Student: The target is thiosulfate dehydrogenase from Thermaceae: MNRPSTLLLVLITTLVFAQPPAPSISTQAQRGMALVLQQCAACHGARLEGRYGPPLSGPHFLGRWGGRGAEELRRYILTRMPLGRAGSLSQEQTLDLLAYLLQANGVLHAETLNLEALPKLVLPRP

The starting antibody Fv is: VH: QVQLVQSGAEVKKPGASVKVSCKASGYDFIRYFIHWVRQAPGQGLEWMGFIYPVFGITKYNEKFKGKATMTSDTSASTAYMELSSLRSDDTAVYYCARSSFETEGFDYWGQGTTVTVSS VL: DIVMTQSPSTLSASVGDRVTITCKASQSISDYFAWYQQKPGKAPKLLISDATSLESGVPSRFSGSGSGTEFTLTISSLQPDDFATYFCQQYFEYPFTFGQGTKLEIK

Folding the sequences together gives this model.
């Protein structure tokens, strides 16, 4: 932690105060992140930024999925992805991926995601 | 600007094969799906499958597995569909059409290629 | 496979009429749905994507509505250029499927 020195007199040249703690991700989301790195990142980017496929976080992603239920996103991933191997993910793997995506987009904070919760989770609009 | 131009009409005998081409221009070819759609005479539209050129990823309608083979040449911005072991009921117009992850409707179509299979 | 069922199969109407074509999906497809127009000897033309989004260059007299299992294409005031066959399509899951078509004819 840096403090302003007496060299500042009346001017503020302080370094930024400590940021609030970044949101942690759940163990479920950590498994989802590992699956992304292994199976999704070639197209979607290791940080969900997009490459040959669209971003999985941020304004472009929320522009498409905002206002939609998380159940719709789950079904899309389960049935349409990975491209070329659609249907290869288990329901548990899909929930793990979804938990990661939701936490990366600020929808969840370390909660465990289950199928019963999905109809009530709506992705934020950008 | 965006254009898909298909190869010309084909007349084939039963048992032959045919390869239809679809040359794309006016957009970044590797970032769009190319779909193949069949329309038999007087009939509706039938999705056959797609290719996603950046990795050569294909998805086939199960009905056409073994009948159709979809490929692409990214350096020529061209997609191909080969139909093997042609039968008279393969007589149809074959369209290519594009889509993307962001715009999943088929927004541009080729002019169609008529394939006629007759003895 | 998701079956897309259009009604009516044929529709006779006059220039200036308001026309409605319906498409039903055999299961919920959310809004992963498009409408196409096809004229004889021509490729289909995308009119509406995502159930309600009008494609660039498509006249504003065309509109789409619906979500889930039932979708409607409306032409608010029929023009001579609108006599064609109309197809619906789902792209919710593989294989992608089209409706059987609705032929819109001059009365």
């Amino acid at each position: 932690m840096n403090r302003p020195s007496t060299l500042l007199l009346v001017l503020i040249t302080t370094l930024v105060f400590a940021q609030p703690p970044a949101p942690s991700i759940s163990t479920q989301a950590q498994r989802g992140m590992a699956l992304v790195l292994q199976q999704c990142a070639a197209c979607h980017g290791a940080r969900l930024e997009g490459r040959y496929g669209p971003p999985l976080s941020g304004p472009h992603f929320l522009g498409r999925w905002g206002g939609r239920g998380a159940e719709e996103l789950r079904r899309y991933i389960l049935t349409r992805m990975p491209l070329g191997r659609a249907g290869s993910l288990s329901q548990e793997q899909t929930l793990d991926l979804l938990a990661y995506l939701l936490q990366a987009n600020g929808v969840l904070h370390a909660e465990t995601l289950n199928l019963e919760a999905l109809p009530k989770l709506v992705l934020p609009r950008p | 600007q965006v254009q898909l131009v298909q190869s010309g009409a084909e007349v084939k005998k039963p048992g032959a094969s045919v390869k239809v081409s679809c040359k794309a221009s006016g957009y970044d070819f590797i970032r769009y799906f190319i779909h193949w759609v069949r329309q038999a005479p007087g009939q509706g539209l039938e999705w056959m499958g797609f290719i996603y050129p950046v990795f050569g990823i294909t998805k086939y309608n199960e009905k056409f597995k073994g009948k159709a083979t979809m490929t692409s040449d990214t350096s020529a911005s061209t997609a191909y569909m080969e139909l093997s072991s042609l039968r008279s009921d393969d007589t149809a117009v074959y369209y290519c059409a594009r889509s993307s992850f962001e715009t999943e409707g088929f927004d541009y179509w080729g002019q169609g290629t008529t394939v006629t299979v007759s003895s | 496979d998701i079956v897309m069922t259009q009604s009516p199969s044929t529709l006779s109407a006059s220039v200036g009429d308001r026309v409605t074509i319906t498409c039903k999906a055999s299961q919920s497809i959310s809004d992963y749905f498009a409408w196409y127009q096809q004229k004889p000897g021509k490729a289909p033309k995308l009119l509406i994507s995502d159930a309600t989004s009008l494609e660039s260059g498509v006249p504003s007299r065309f509109s789409g509505s619906g979500s889930g299992t039932e979708f409607t294409l409306t032409i608010s005031s029929l023009q001579p250029d609108d006599f064609a066959t109309y197809f619906c399509q789902q792209y919710f899951e593989y294989p992608f499927t089209f409706g059987q078509g609705t032929k819109l004819e001059i009365k």

Tutor: All structures and binding changes here are computed predictions, with no measurement to confirm them.

Student: Numbering each chain sequentially, is VL Y32W expected to enhance or reduce affinity?

Tutor: It is expected to enhance it, and becomes the baseline. Like tyrosine, this CDR-L1 tryptophan hydrogen-bonds to target E72 and rests against E72 and Y76, but it also reaches target W65. Covering more of that helical surface probably outweighs a lost contact between VL Y94 and target A86.

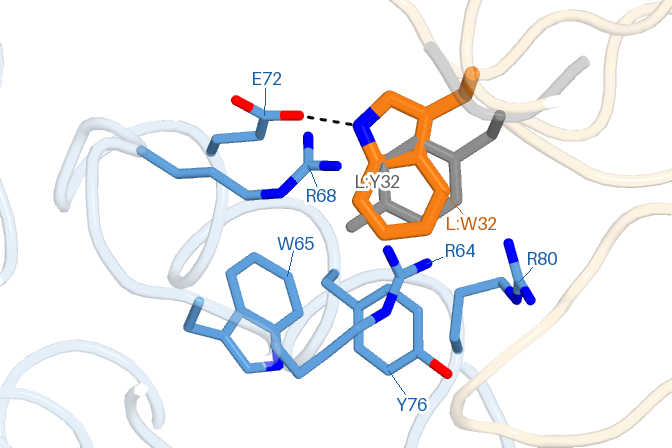
VL Y32W near target W65, E72 and Y76, with the old side chain gray, the new one orange and target residues blue. Dashes in these pictures mark polar contacts in a single prediction; the text follows the consensus of the predictions, so the two can differ.

Student: Where does VH I57M/VL F92Y land relative to the baseline?

Tutor: Above it in the predictions, so both substitutions stay. In CDR-H2, methionine touches target L83 and G84, as isoleucine does. In CDR-L3, tyrosine adds hydrogen bonding to the contact with target R75, although VL E93 loses its salt bridge there. The new bonding may explain the gain, but this step cannot apportion credit.

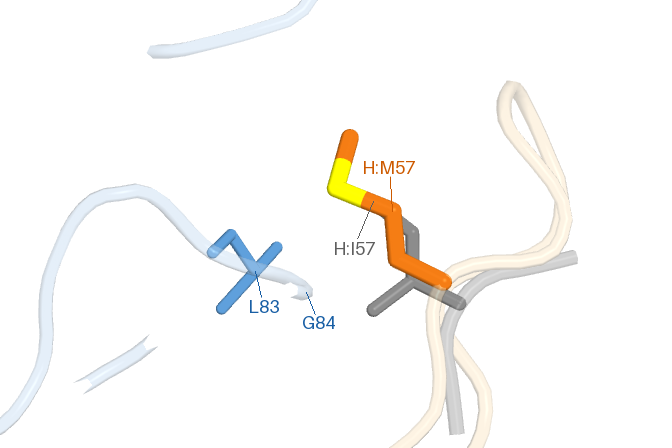
VH I57M beside target L83 and G84.

Student: In the model, does VH F101W/E102D tighten or loosen the complex?

Tutor: It tightens the modelled complex, and both CDR-H3 substitutions carry forward. Tryptophan keeps phenylalanine's contacts with target P54, M81 and L83, adding G53 and a backbone hydrogen bond to R64. The shorter aspartate still hydrogen-bonds to target H60 but no longer lies against it. The larger ring may fit the target's loops better, though neither change is isolated.

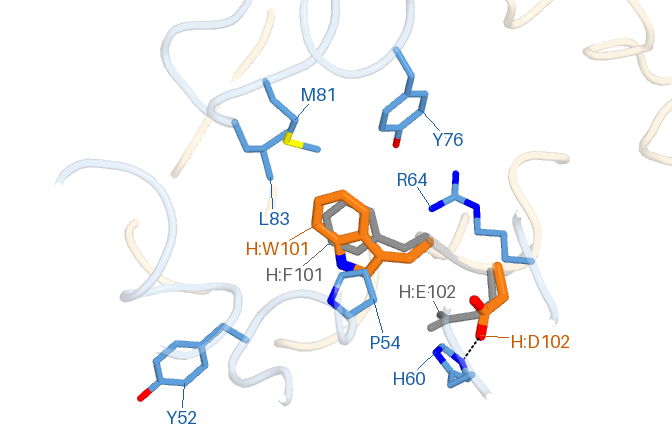
VH F101W/E102D among target P54, H60, R64, M81 and L83.

Student: What consequence does VL D31I have for binding?

Tutor: Predicted binding weakens, so aspartate stays. It forms a salt bridge with target R68, which isoleucine merely touches. That pairing seems worth more than relief from the nearby negative charge of target E72.

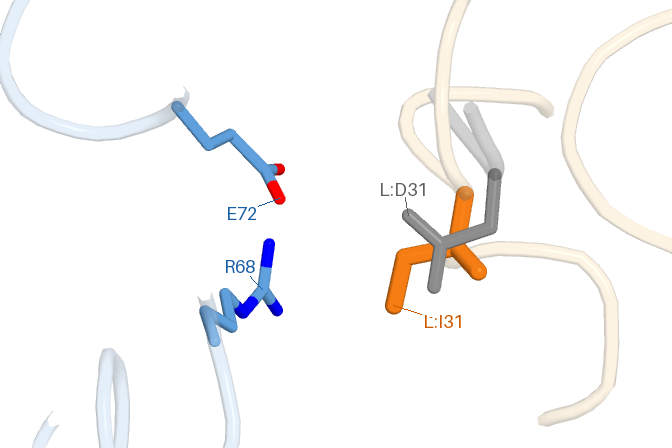
VL D31I near target R68 and E72.

Student: Should we expect VL W32Y/Y92F to raise or lower affinity?

Tutor: To lower it greatly, so the baseline stands. Restoring these starting residues removes the contact with target W65 and the hydrogen bond to target R75. New hydrogen bonds, from the VL F92 backbone to target R80 and from VH W101 to the backbone of target Y52, apparently cannot compensate.

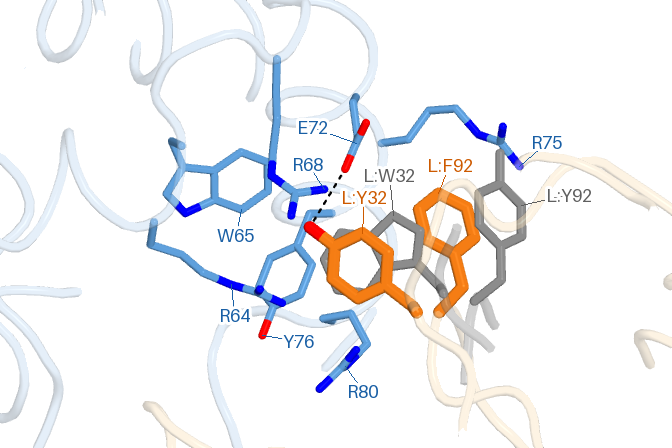
VL W32Y/Y92F with target W65, E72, R75, Y76 and R80.

Student: Where does VL Y92Q fall against the baseline?

Tutor: Below it in predicted binding, so tyrosine remains. Glutamine still touches target R75 but loses the hydrogen bond. Contacts appear elsewhere, including a bond from the VL S28 backbone to that arginine, yet polarity alone seems insufficient here. Tyrosine's rigid ring may hold its hydroxyl where it is useful.

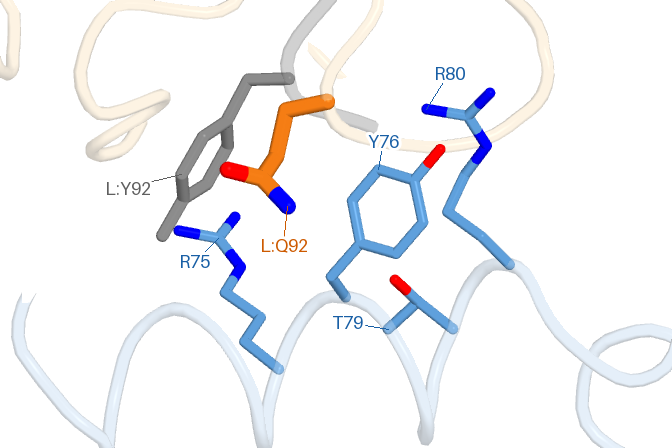
VL Y92Q near target R75, Y76, T79 and R80.

Student: Does VH R31L/VL Y91W make the modelled complex tighter or looser?

Tutor: Neither appreciably, and the pair is not kept. In CDR-H1, leucine trades a hydrogen bond to the backbone of target R51 for contact with target Y52. VL position 91 keeps its bond to target R80, which uses the binder's backbone, while VH E104 loses its salt bridge to that arginine. These effects may be small or may cancel.

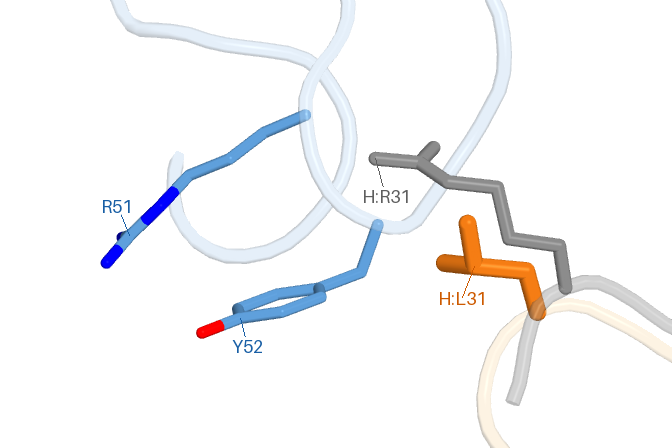
VH R31L beside target R51 and Y52.

Student: What does VH W101K do to binding?

Tutor: Computed binding becomes much weaker, so tryptophan stays. Lysine still reaches target G53 and P54, but loses M81, L83 and the backbone bond to R64. A thin, charged chain is probably a poor replacement for a broad ring on this hydrophobic patch.

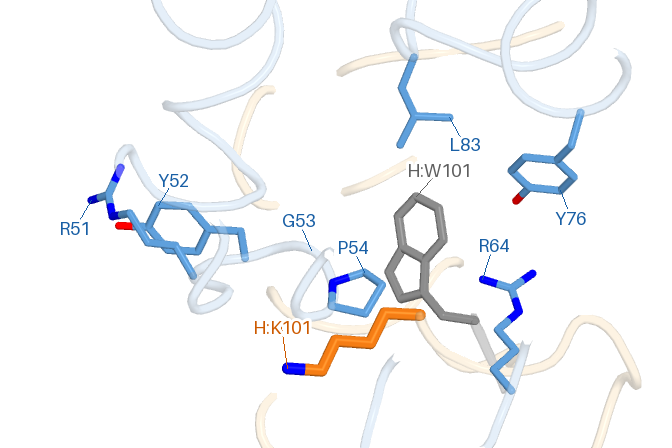
VH W101K among target G53, P54, R64 and L83.

Student: Is VH Y52F expected to enhance or reduce affinity?

Tutor: Neither, and the baseline holds. Removing this CDR-H2 hydroxyl costs a hydrogen bond to the backbone of the target's own Y52, but the ring settles against that residue and still meets target L83. The hydroxyl looks dispensable.

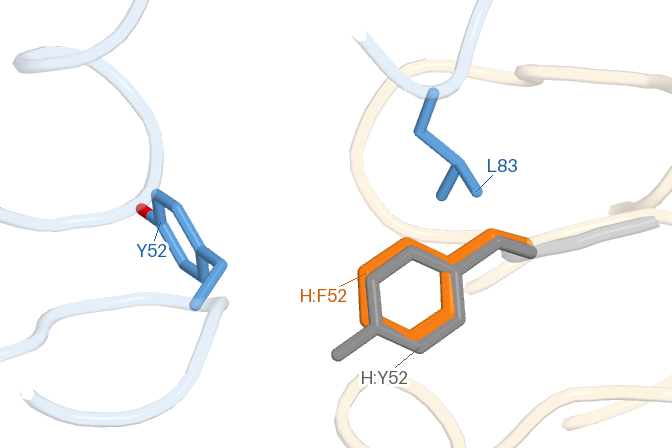
VH Y52F beside target Y52 and L83.

Student: Where does VH F33Y/VL S30R land?

Tutor: Far below the baseline in the predictions, so both are dropped. In the baseline, VH F33 touches target L83 and VL S30 hydrogen-bonds to target E72. The variant cannot be placed reliably on the target, so contacts cannot explain the decline or show which substitution is responsible.

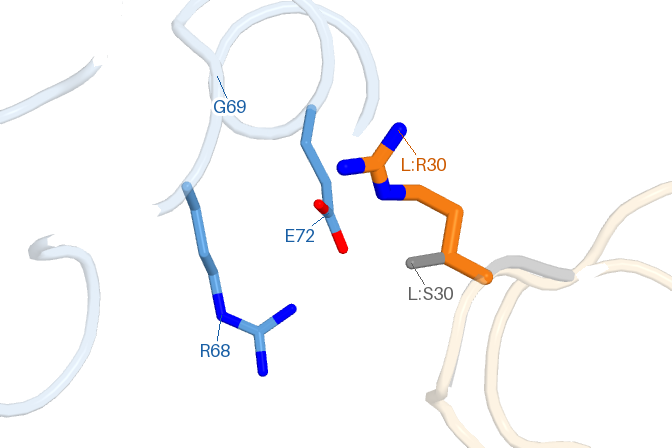
VL S30R, overlaid on the earlier design's pose, near target R68, G69 and E72.

Student: In the model, does VL D31Q tighten or loosen the complex?

Tutor: It loosens the modelled complex and is set aside. Glutamine touches target R68 without the salt bridge, and a new backbone bond from VH D102 to target R64 does not make up the difference. Since both nonpolar and neutral polar replacements fall short, the negative charge is probably what matters.

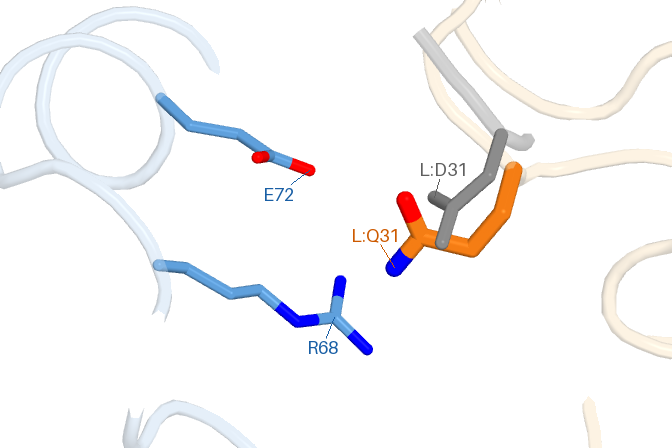
VL D31Q near target R68 and E72.

Student: What consequence does VH Y52F/T103L have?

Tutor: Essentially none for predicted binding, so neither is adopted. Phenylalanine again exchanges a hydrogen bond for ring contact with target Y52. At VH position 103 in CDR-H3, neither threonine nor leucine consistently reaches the target, which may explain the tolerance.

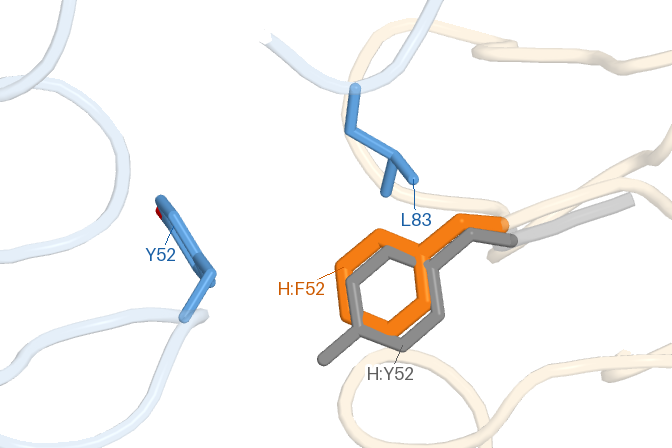
VH Y52F with target Y52 and L83.

Student: Is VH M57W expected to raise or lower affinity?

Tutor: It is expected to leave it about the same, so methionine stays. Tryptophan meets the same target residues, L83 and G84, and its extra bulk finds no new partner.

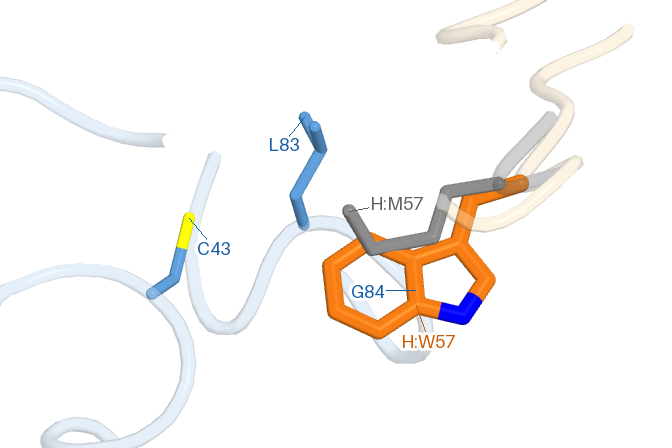
VH M57W near target C43, L83 and G84.

Student: Where does VH D102F/VL W32Y stand relative to the baseline?

Tutor: Far below it in predicted binding, and it is discarded. Phenylalanine gives up the hydrogen bond to target H60 and leans on target R64 instead. Tyrosine loses target W65, and VL S30 loses its bond to target E72. The first step suggests that VL W32Y accounts for some of the drop, but the share of VH D102F is unknown.

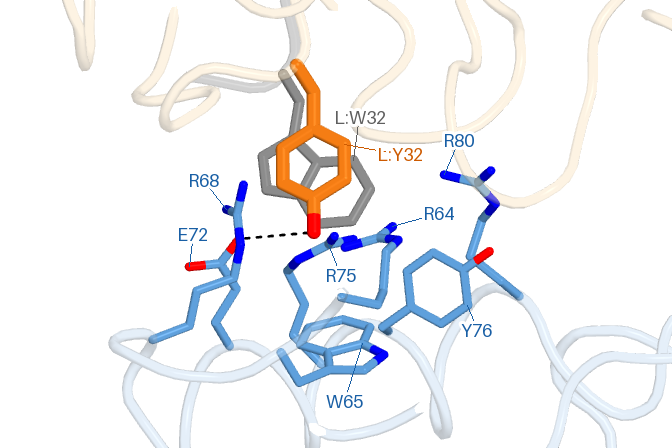
VL W32Y among target W65, R68, E72 and Y76.

Student: Which design is best overall?

Tutor: The one carrying VH I57M/F101W/E102D and VL Y32W/F92Y. It is predicted to bind far better than the start, with a confidently modelled interface: VH: QVQLVQSGAEVKKPGASVKVSCKASGYDFIRYFIHWVRQAPGQGLEWMGFIYPVFGMTKYNEKFKGKATMTSDTSASTAYMELSSLRSDDTAVYYCARSSWDTEGFDYWGQGTTVTVSS VL: DIVMTQSPSTLSASVGDRVTITCKASQSISDWFAWYQQKPGKAPKLLISDATSLESGVPSRFSGSGSGTEFTLTISSLQPDDFATYFCQQYYEYPFTFGQGTKLEIK

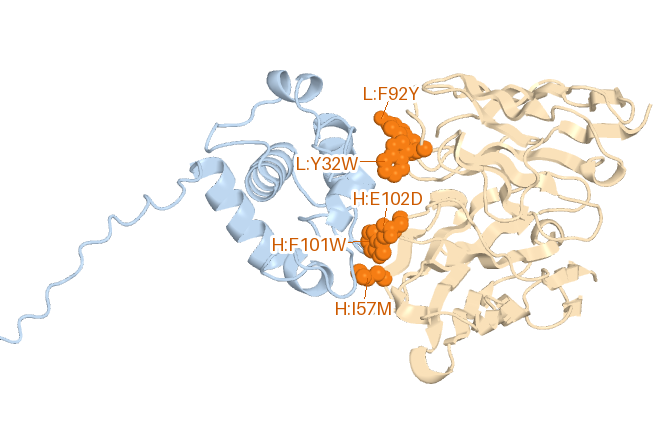
The whole complex, with the target pale blue, the binder pale orange and side chains that differ from the start as orange spheres.

Student: What does this target want from a binder?

Tutor: The predictions favor broad aromatic rings where they reach more surface: tryptophan at VL 32 against target W65, E72 and Y76, and at VH 101 against target G53, P54, M81 and L83. They also favor specific partners for the target's arginines, with aspartate at VL 31 for R68 and tyrosine at VL 92 for R75.

In the modelled interface, VH E104 pairs with target R64 and R80, VH D102 bonds to target H60, and VH F33, F50 and Y52 surround target L83, though their separate contributions are unresolved. VH 52 accepts tyrosine or phenylalanine, and VH 57 methionine or tryptophan.

The predictions disfavor neutralizing VL 31, returning VL 32 to tyrosine, or placing glutamine at VL 92 or lysine at VH 101. They also argue against combining VH F33Y with VL S30R.